# Side-chain changes in a minibinder against a Lentisphaera PIN domain-containing protein

Target, the PIN domain-containing protein from Lentisphaera: MNILLDTHAFICFSSNQMDKLSQKAISSFLGINNEIFLSKASIWEMAIKINIGKIRLSKSVESLISTAVKNNIKILNTELKHILNYQKLKLHHNDPFDRLIISSAYSEQMKIISCDEKFSLYEEIVDIIW

Starting binder: SSAEALEMLLFMRAIWEQEKDLPDGDDQWWWDWFFMLFGEGGKPFSDYSPEERAAKKEEIGESLDRLIAEYEALQ

Predicted structure:
């Protein structure tokens, strides 16, 4: 099964913060038949939020990505179809990067690991794991 | 690459189009990002009056349109 991490879930997995993850999120991430993806949008979101002082991470974004790739997390490039589908989403979630993650998973027929309650408002188009 | 830059600009334009007419609120970090990138004088979104914000949002849209056209010409 193809699974897209939201940005928060990625930070938790890559920083070994397992106590902040549900058992279902952990078992889905570790499932041997599952392919785990991180959107390039999450990389941009982390880089931008660090630059504007909104978040601080213990490791650089580059270090987190390098570790993730070594652990078989694949990078999903953002494509025009993801942006076009983003424009069609209902505005249930106010964060545009979270909506792009949702539209990307929808476009690629992926499930999403997320604890964000507003992601469940998109259950008609995407399966949310938590 | 110039193609990747164009995709980001198109996403920024899509954000701008959806958000420009919505009420200002808390935790709209994408406006801080946009104002830091395109705002002249470099003060944060929260330092602007509502009237100044509306004018700056319009200028940001114009800047995005110019950059998109420039990057499209590079394809």
């Amino acid at each position: 099964m193809n699974i897209l991490l939201d940005t928060h879930a990625f930070i938790c997995f890559s920083s070994n913060q397992m106590d902040k993850l549900s058992q279902k999120a952990i078992s889905s991430f570790l499932g041997i038949n599952n392919e785990i993806f991180l959107s390039k949008a999450s990389i941009w979101e982390m880089a931008i939020k660090i630059n504007i002082g909104k978040i601080r991470l213990s490791k650089s974004v580059e270090s987190l990505i390098s570790t993730a790739v070594k652990n078989n997390i694949k990078i999903l490039n953002t494509e025009l179809k993801h942006i076009l589908n983003y424009q069609k989403l209902k505005l249930h979630h106010n964060d545009p990067f979270d909506r792009l993650i949702i539209s990307s998973a929808y476009s690629e027929q992926m499930k999403i690991i997320s604890c964000d309650e507003k992601f469940s408002l998109y259950e008609e188009i995407v399966d949310i794991i938590w | 690459s110039s193609a990747e830059a164009l995709e980001m600009l198109l996403f920024m334009r899509a954000i701008w189009e959806q958000e420009k007419d919505l009420p200002d609120g808390d935790d709209q970090w994408w406006w801080d990002w946009f104002f830091m990138l395109f705002g002249e004088g470099g003060k944060p979104f929260s330092d602007y009056s509502p009237e100044e914000r509306a004018a700056k949002k319009e200028e940001i849209g114009e800047s995005l349109d110019r950059l998109i056209a420039e990057y499209e010409a590079l394809q």

All structures and binding outcomes described here were computed, and none was measured.

## F11Y/Q18Y/W29F

Changing the binder by F11Y/Q18Y/W29F was predicted to destabilize the complex severely. In the starting design, F11 on helix 1 lay against target I83, Y86, P96, F97 and L100, while Q18 hydrogen-bonded to target Y86 and R99. W29 on helix 2 contacted target E45, I48, K49, I52 and F97 and hydrogen-bonded to D95, which a phenylalanine side chain cannot do. The candidate had no reliable pose, and no single change could be blamed.

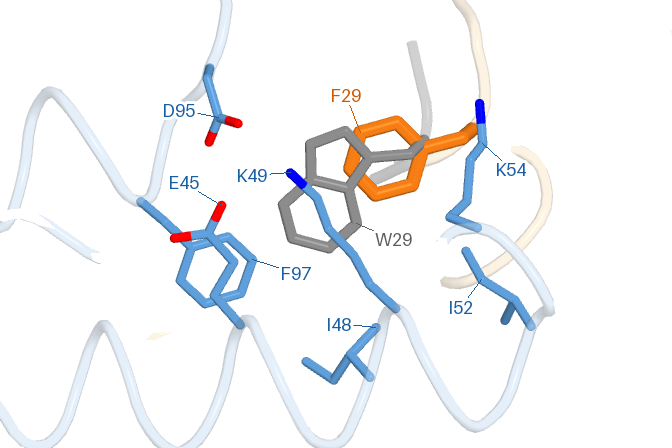
W29F near target I48, I52, D95 and F97, with the old side chain gray, the new one orange and target residues blue. Throughout, dashed lines are the polar contacts of just the one model drawn; the text counts only contacts that most of the models share.

## E19D/D27E/D32N

E19D/D27E/D32N was predicted to destabilize the complex. The shorter D19 on helix 1 kept the salt bridge to target R99, but loop residue 27 lost its bridge to target K54, and residue 32 its marginal contact with target I52. These losses may have outweighed a new hydrogen bond from binder Q18 to the backbone of target Y86.

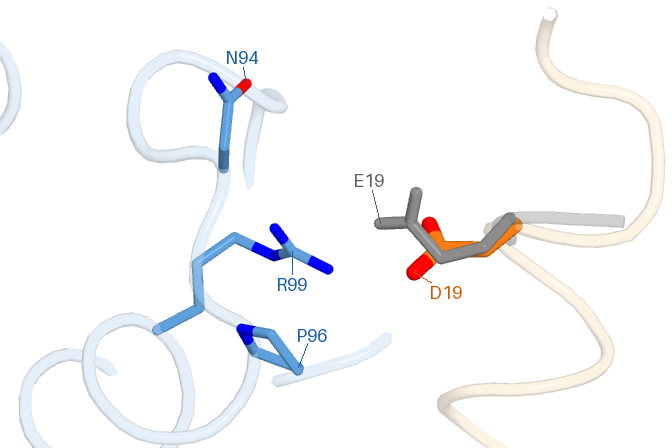
E19D with target N94, P96 and R99.

## F11M/A14Y/Q18L

A large destabilization was predicted for F11M/A14Y/Q18L, all on helix 1. The changes removed the ring at 11, added bulk where A14 met target Y86 and Q87, and eliminated side-chain hydrogen bonding at 18. With no dependable pose, their effects could not be separated.

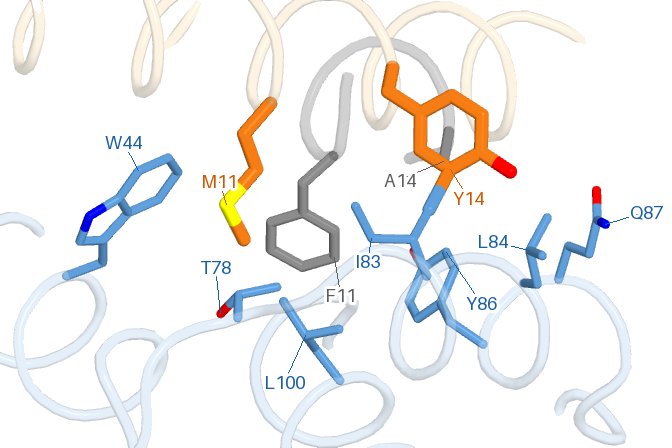
F11M and A14Y among target residues including W44, I83, Y86 and Q87.

## Q18W

Q18W alone was predicted to destabilize the complex strongly, leaving its geometry uncertain. A bulky indole probably could not reproduce the glutamine's hydrogen bonds to target Y86 and R99. The starting design remained the current lead.

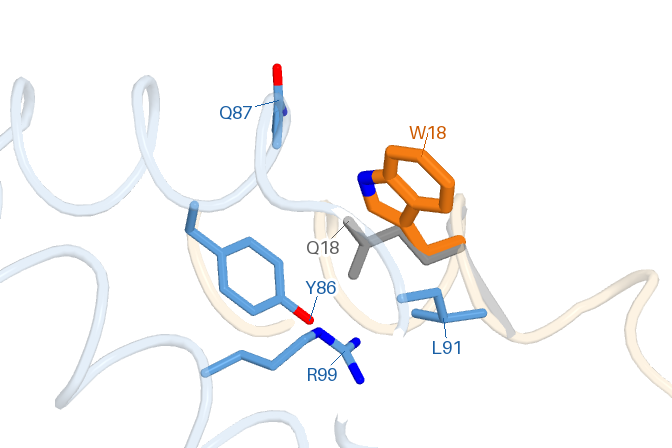
Q18W with target Y86, Q87, L91 and R99.

## M36K

M36K was predicted to stabilize the complex and became the current lead. On helix 2, methionine had rested against target I52, whereas lysine hydrogen-bonded to both the side chain and backbone of target N51. A long hydrogen-bond donor apparently suited this spot better, even though binder W30 lost contact with target N94.

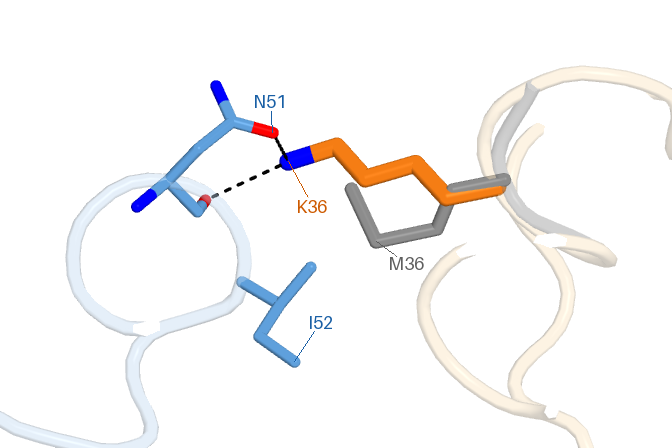
M36K beside target N51 and I52.

## Q18N/W33Y

For Q18N/W33Y, the prediction was a much less stable complex. The shorter N18 kept a hydrogen bond to target Y86 but not to R99. On helix 2, residue 33 retained target I48 and exchanged F97 for I52. Elsewhere, binder E4 lost its salt bridge to target K40 and binder F11 left P96, while binder I15 and L22 reached target F97 and L91, respectively. The lost polar contacts may have contributed, but neither change was isolated.

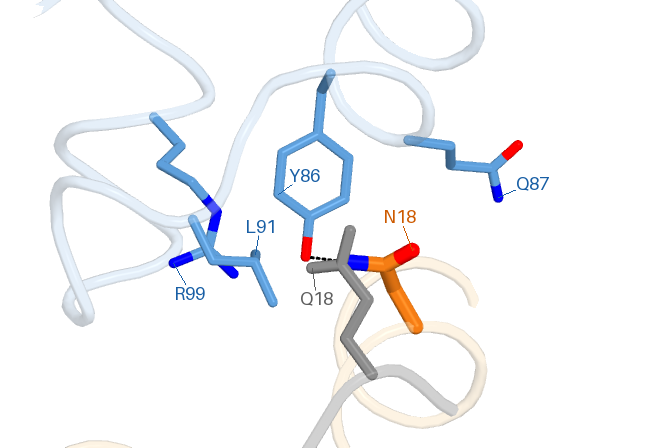
Q18N with target Y86, Q87, L91 and R99.

## F11I/R13E/W29D

F11I/R13E/W29D was predicted to destabilize the complex greatly. No pose could be assigned with confidence. Binder R13 had no persistent target contact, but F11 and W29 were both extensively engaged. Removing both aromatic groups, and putting a carboxylate near target E45 and D95, offered a plausible explanation.

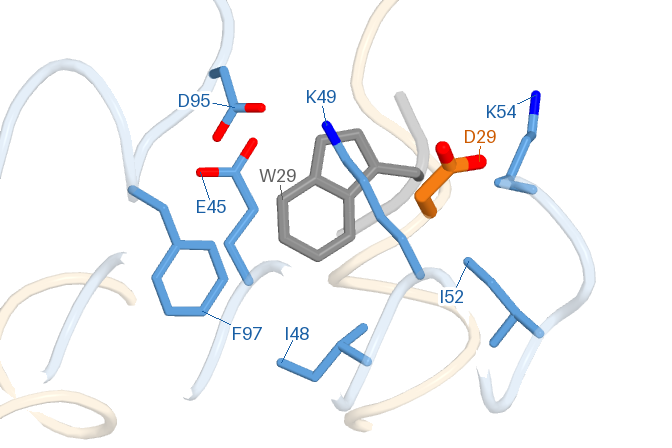
W29D near target E45, I48, K49, D95 and F97.

## M8F/Q28S

A sharp loss of stability was predicted for M8F/Q28S. Binder M8 on helix 1 had contacted target W44, while loop residue Q28 had no lasting partner on the target. The candidate lacked a trustworthy pose, and the earlier contacts did not explain the result.

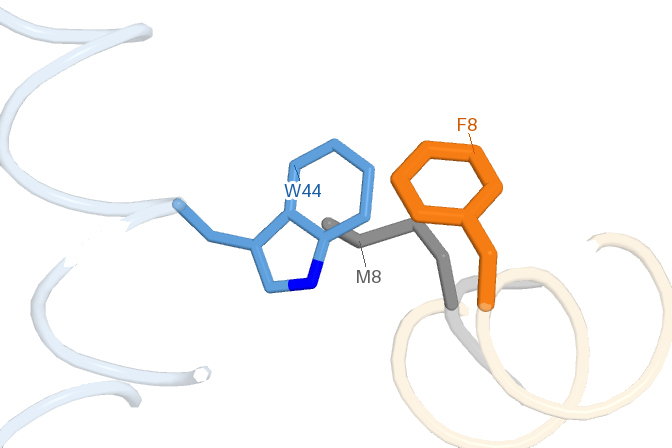
M8F beside target W44.

## E7I/W33F

E7I/W33F was predicted to stabilize the complex and joined M36K in the current lead. E7 on helix 1 had only grazed target T78, E79 and I83, whereas isoleucine packed against T78 and E79. F33 contacted target I48 and I52 instead of I48 and F97. Removing a negative charge near target E79, or fitting a nonpolar ring against the isoleucines, could have helped.

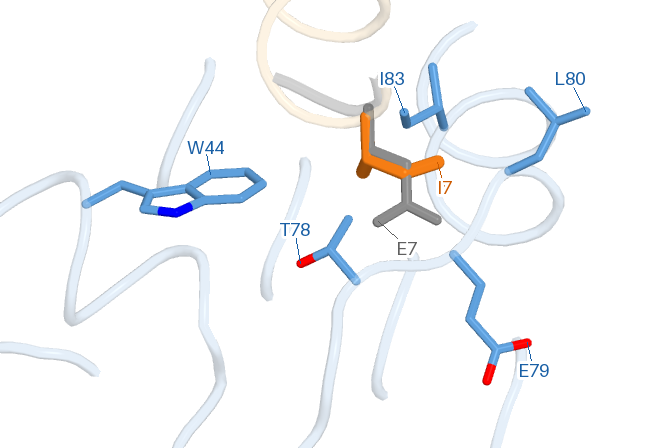
E7I with target W44, T78, E79, L80 and I83.

## D26P

D26P was predicted to leave the stability of the complex essentially unchanged. Neither residue at this binder loop position engaged the target consistently, and the loop seemed to tolerate proline's rigidity. The change was not kept.

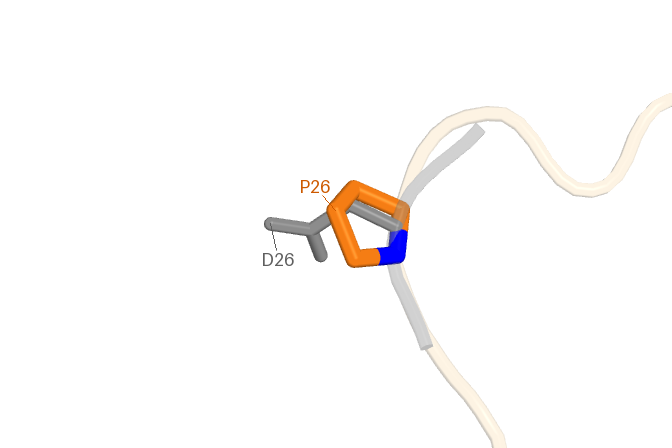
D26P, with no target residue close enough to be drawn.

## M8F/L37E/S46A

The combination M8F/L37E/S46A was predicted to stabilize the complex, and all three changes entered the current lead. F8 kept the contact with target W44 and added I48, a pairing suited to an aromatic ring. Binder residues 37, on helix 2, and 46, in a loop, had no sustained target contact before or after. The added packing may have helped, but M8F had also appeared in the poorly performing M8F/Q28S, so its effect could depend on the rest of the sequence.

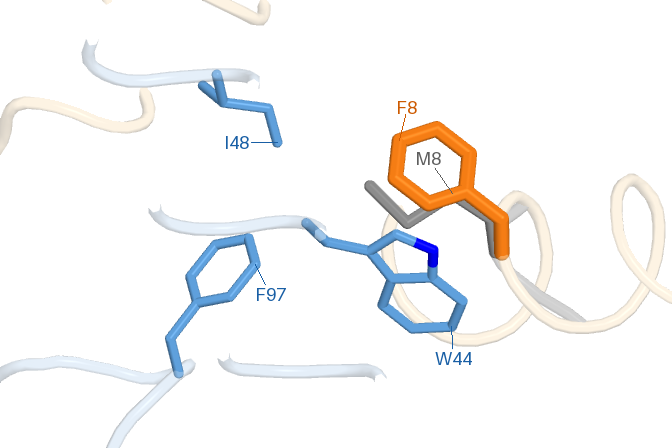
M8F with target W44, I48 and F97.

## A14P

A14P was predicted to destabilize the complex drastically. Alanine had fitted against target Y86 and Q87, but the proline candidate had no well-defined pose. Lacking a backbone NH, proline probably distorted helix 1 amid its interface residues.

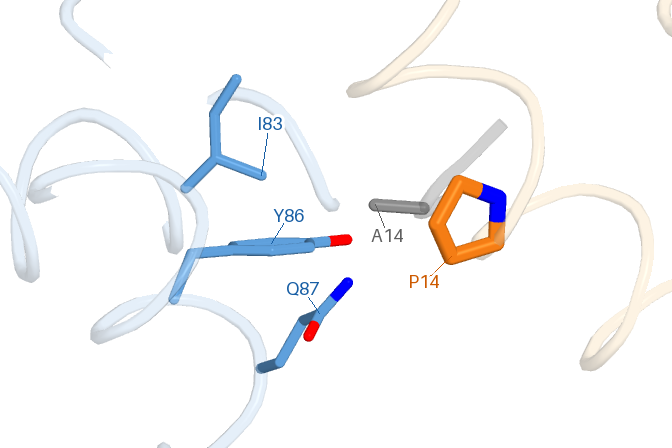
A14P near target I83, Y86 and Q87.

## I7N

With I7N, the complex was predicted to be less stable. Asparagine replaced isoleucine's packing against target T78 with a hydrogen bond to that residue's backbone. The bond apparently did not compensate for the lost nonpolar contact.

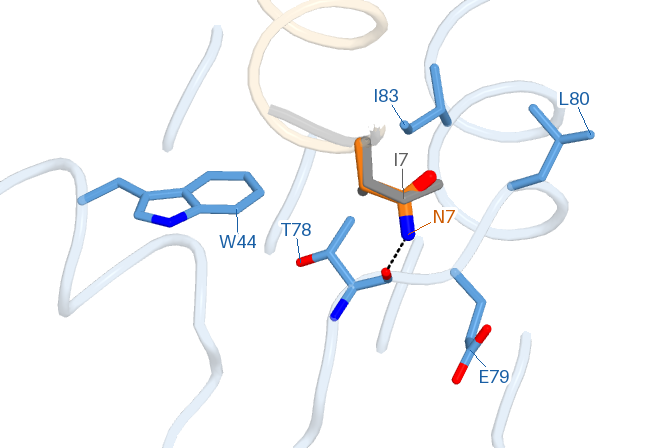
I7N with target W44, T78, E79, L80 and I83.

## E19M

Marked destabilization was predicted for E19M. Methionine lost the salt bridge to target R99 and found no regular partner. Packing also shifted along helix 1: binder F11, I15 and Q18 lost target I83, F97 and Y86, respectively, while binder I7, F11 and Q18 gained E79, P96 and L91. The charge pair may therefore have helped position the helix.

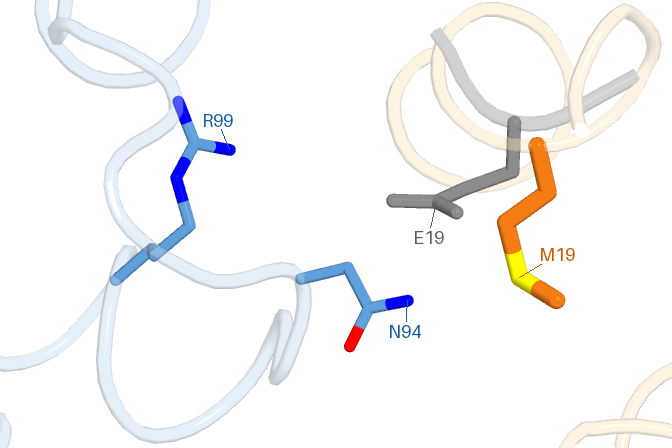
E19M near target N94 and R99.

## F11I

On its own, F11I was predicted to destabilize the complex. Isoleucine kept target W44, I83 and L100 and gained T78, but lost the aromatic Y86 and F97, which binder I15 and M12 picked up. Binder A14 lost target Q87, and binder D27 bridged to target K54. The smaller, branched side chain probably filled the hydrophobic site less well.

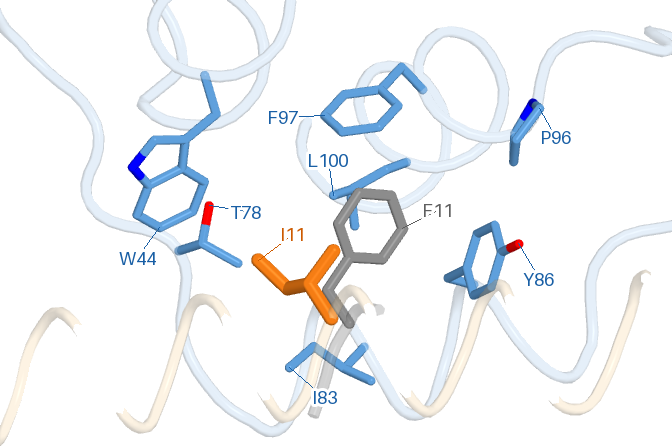
F11I among target W44, T78, I83, Y86, F97 and L100.

## A14H

A14H was also predicted to destabilize the complex. Histidine hydrogen-bonded to target Q87 and contacted I83, and binder F11 gained target P96, but the alanine's contact with Y86 disappeared. A small side chain may have let helix 1 sit more closely. The current lead was retained.

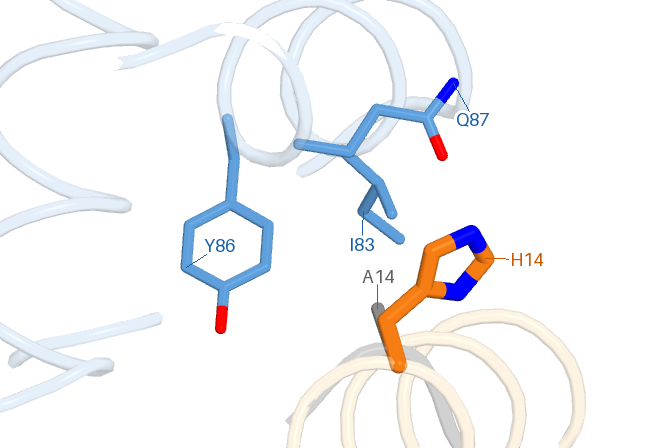
A14H with target I83, Y86 and Q87.

## The final design and the target's preferences

The best design carried E7I/M8F/W33F/M36K/L37E/S46A. It was predicted to form a far more stable complex than the starting binder, with a confidently modelled interface.

Final binder: SSAEALIFLLFMRAIWEQEKDLPDGDDQWWWDFFFKEFGEGGKPFADYSPEERAAKKEEIGESLDRLIAEYEALQ

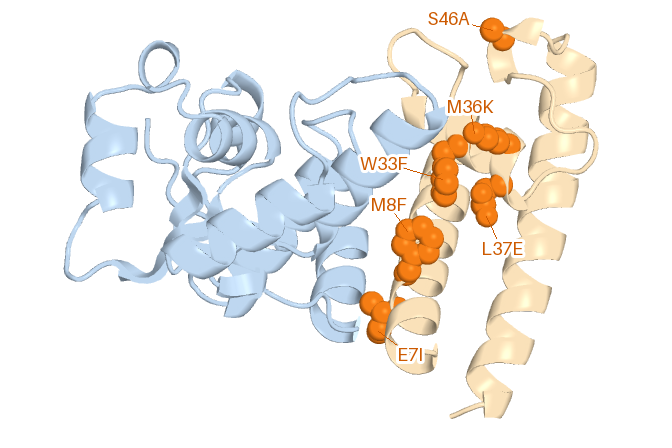
The final complex, with the target pale blue, the binder pale orange and side chains that differ from the start as orange spheres.

On binder helix 1, the predictions favored phenylalanine at 11 against target W44, I83, Y86, F97 and L100, nonpolar isoleucine at 7 against T78, and a small residue at 14 against Y86 and Q87. Binder I15 covered target P96 and F97, and F8 met W44 and I48, although its benefit was never isolated. This packing was flanked by binder Q18, hydrogen-bonded to target Y86 and R99, and by an acidic residue at 19 paired with R99.

On helix 2, the favored design kept W29 against the target surface around I48, I52 and F97, hydrogen-bonded to D95, although it was only ever replaced alongside other changes. Binder W30 covered target D95 and P96, F33 met I48 and I52, and lysine at 36 donated hydrogen bonds to N51.

The predictions argued against proline or histidine at binder position 14, tryptophan at 18, isoleucine at 11 and loss of the charge at 19. They also disfavored giving up nonpolar packing at 7 for a hydrogen bond.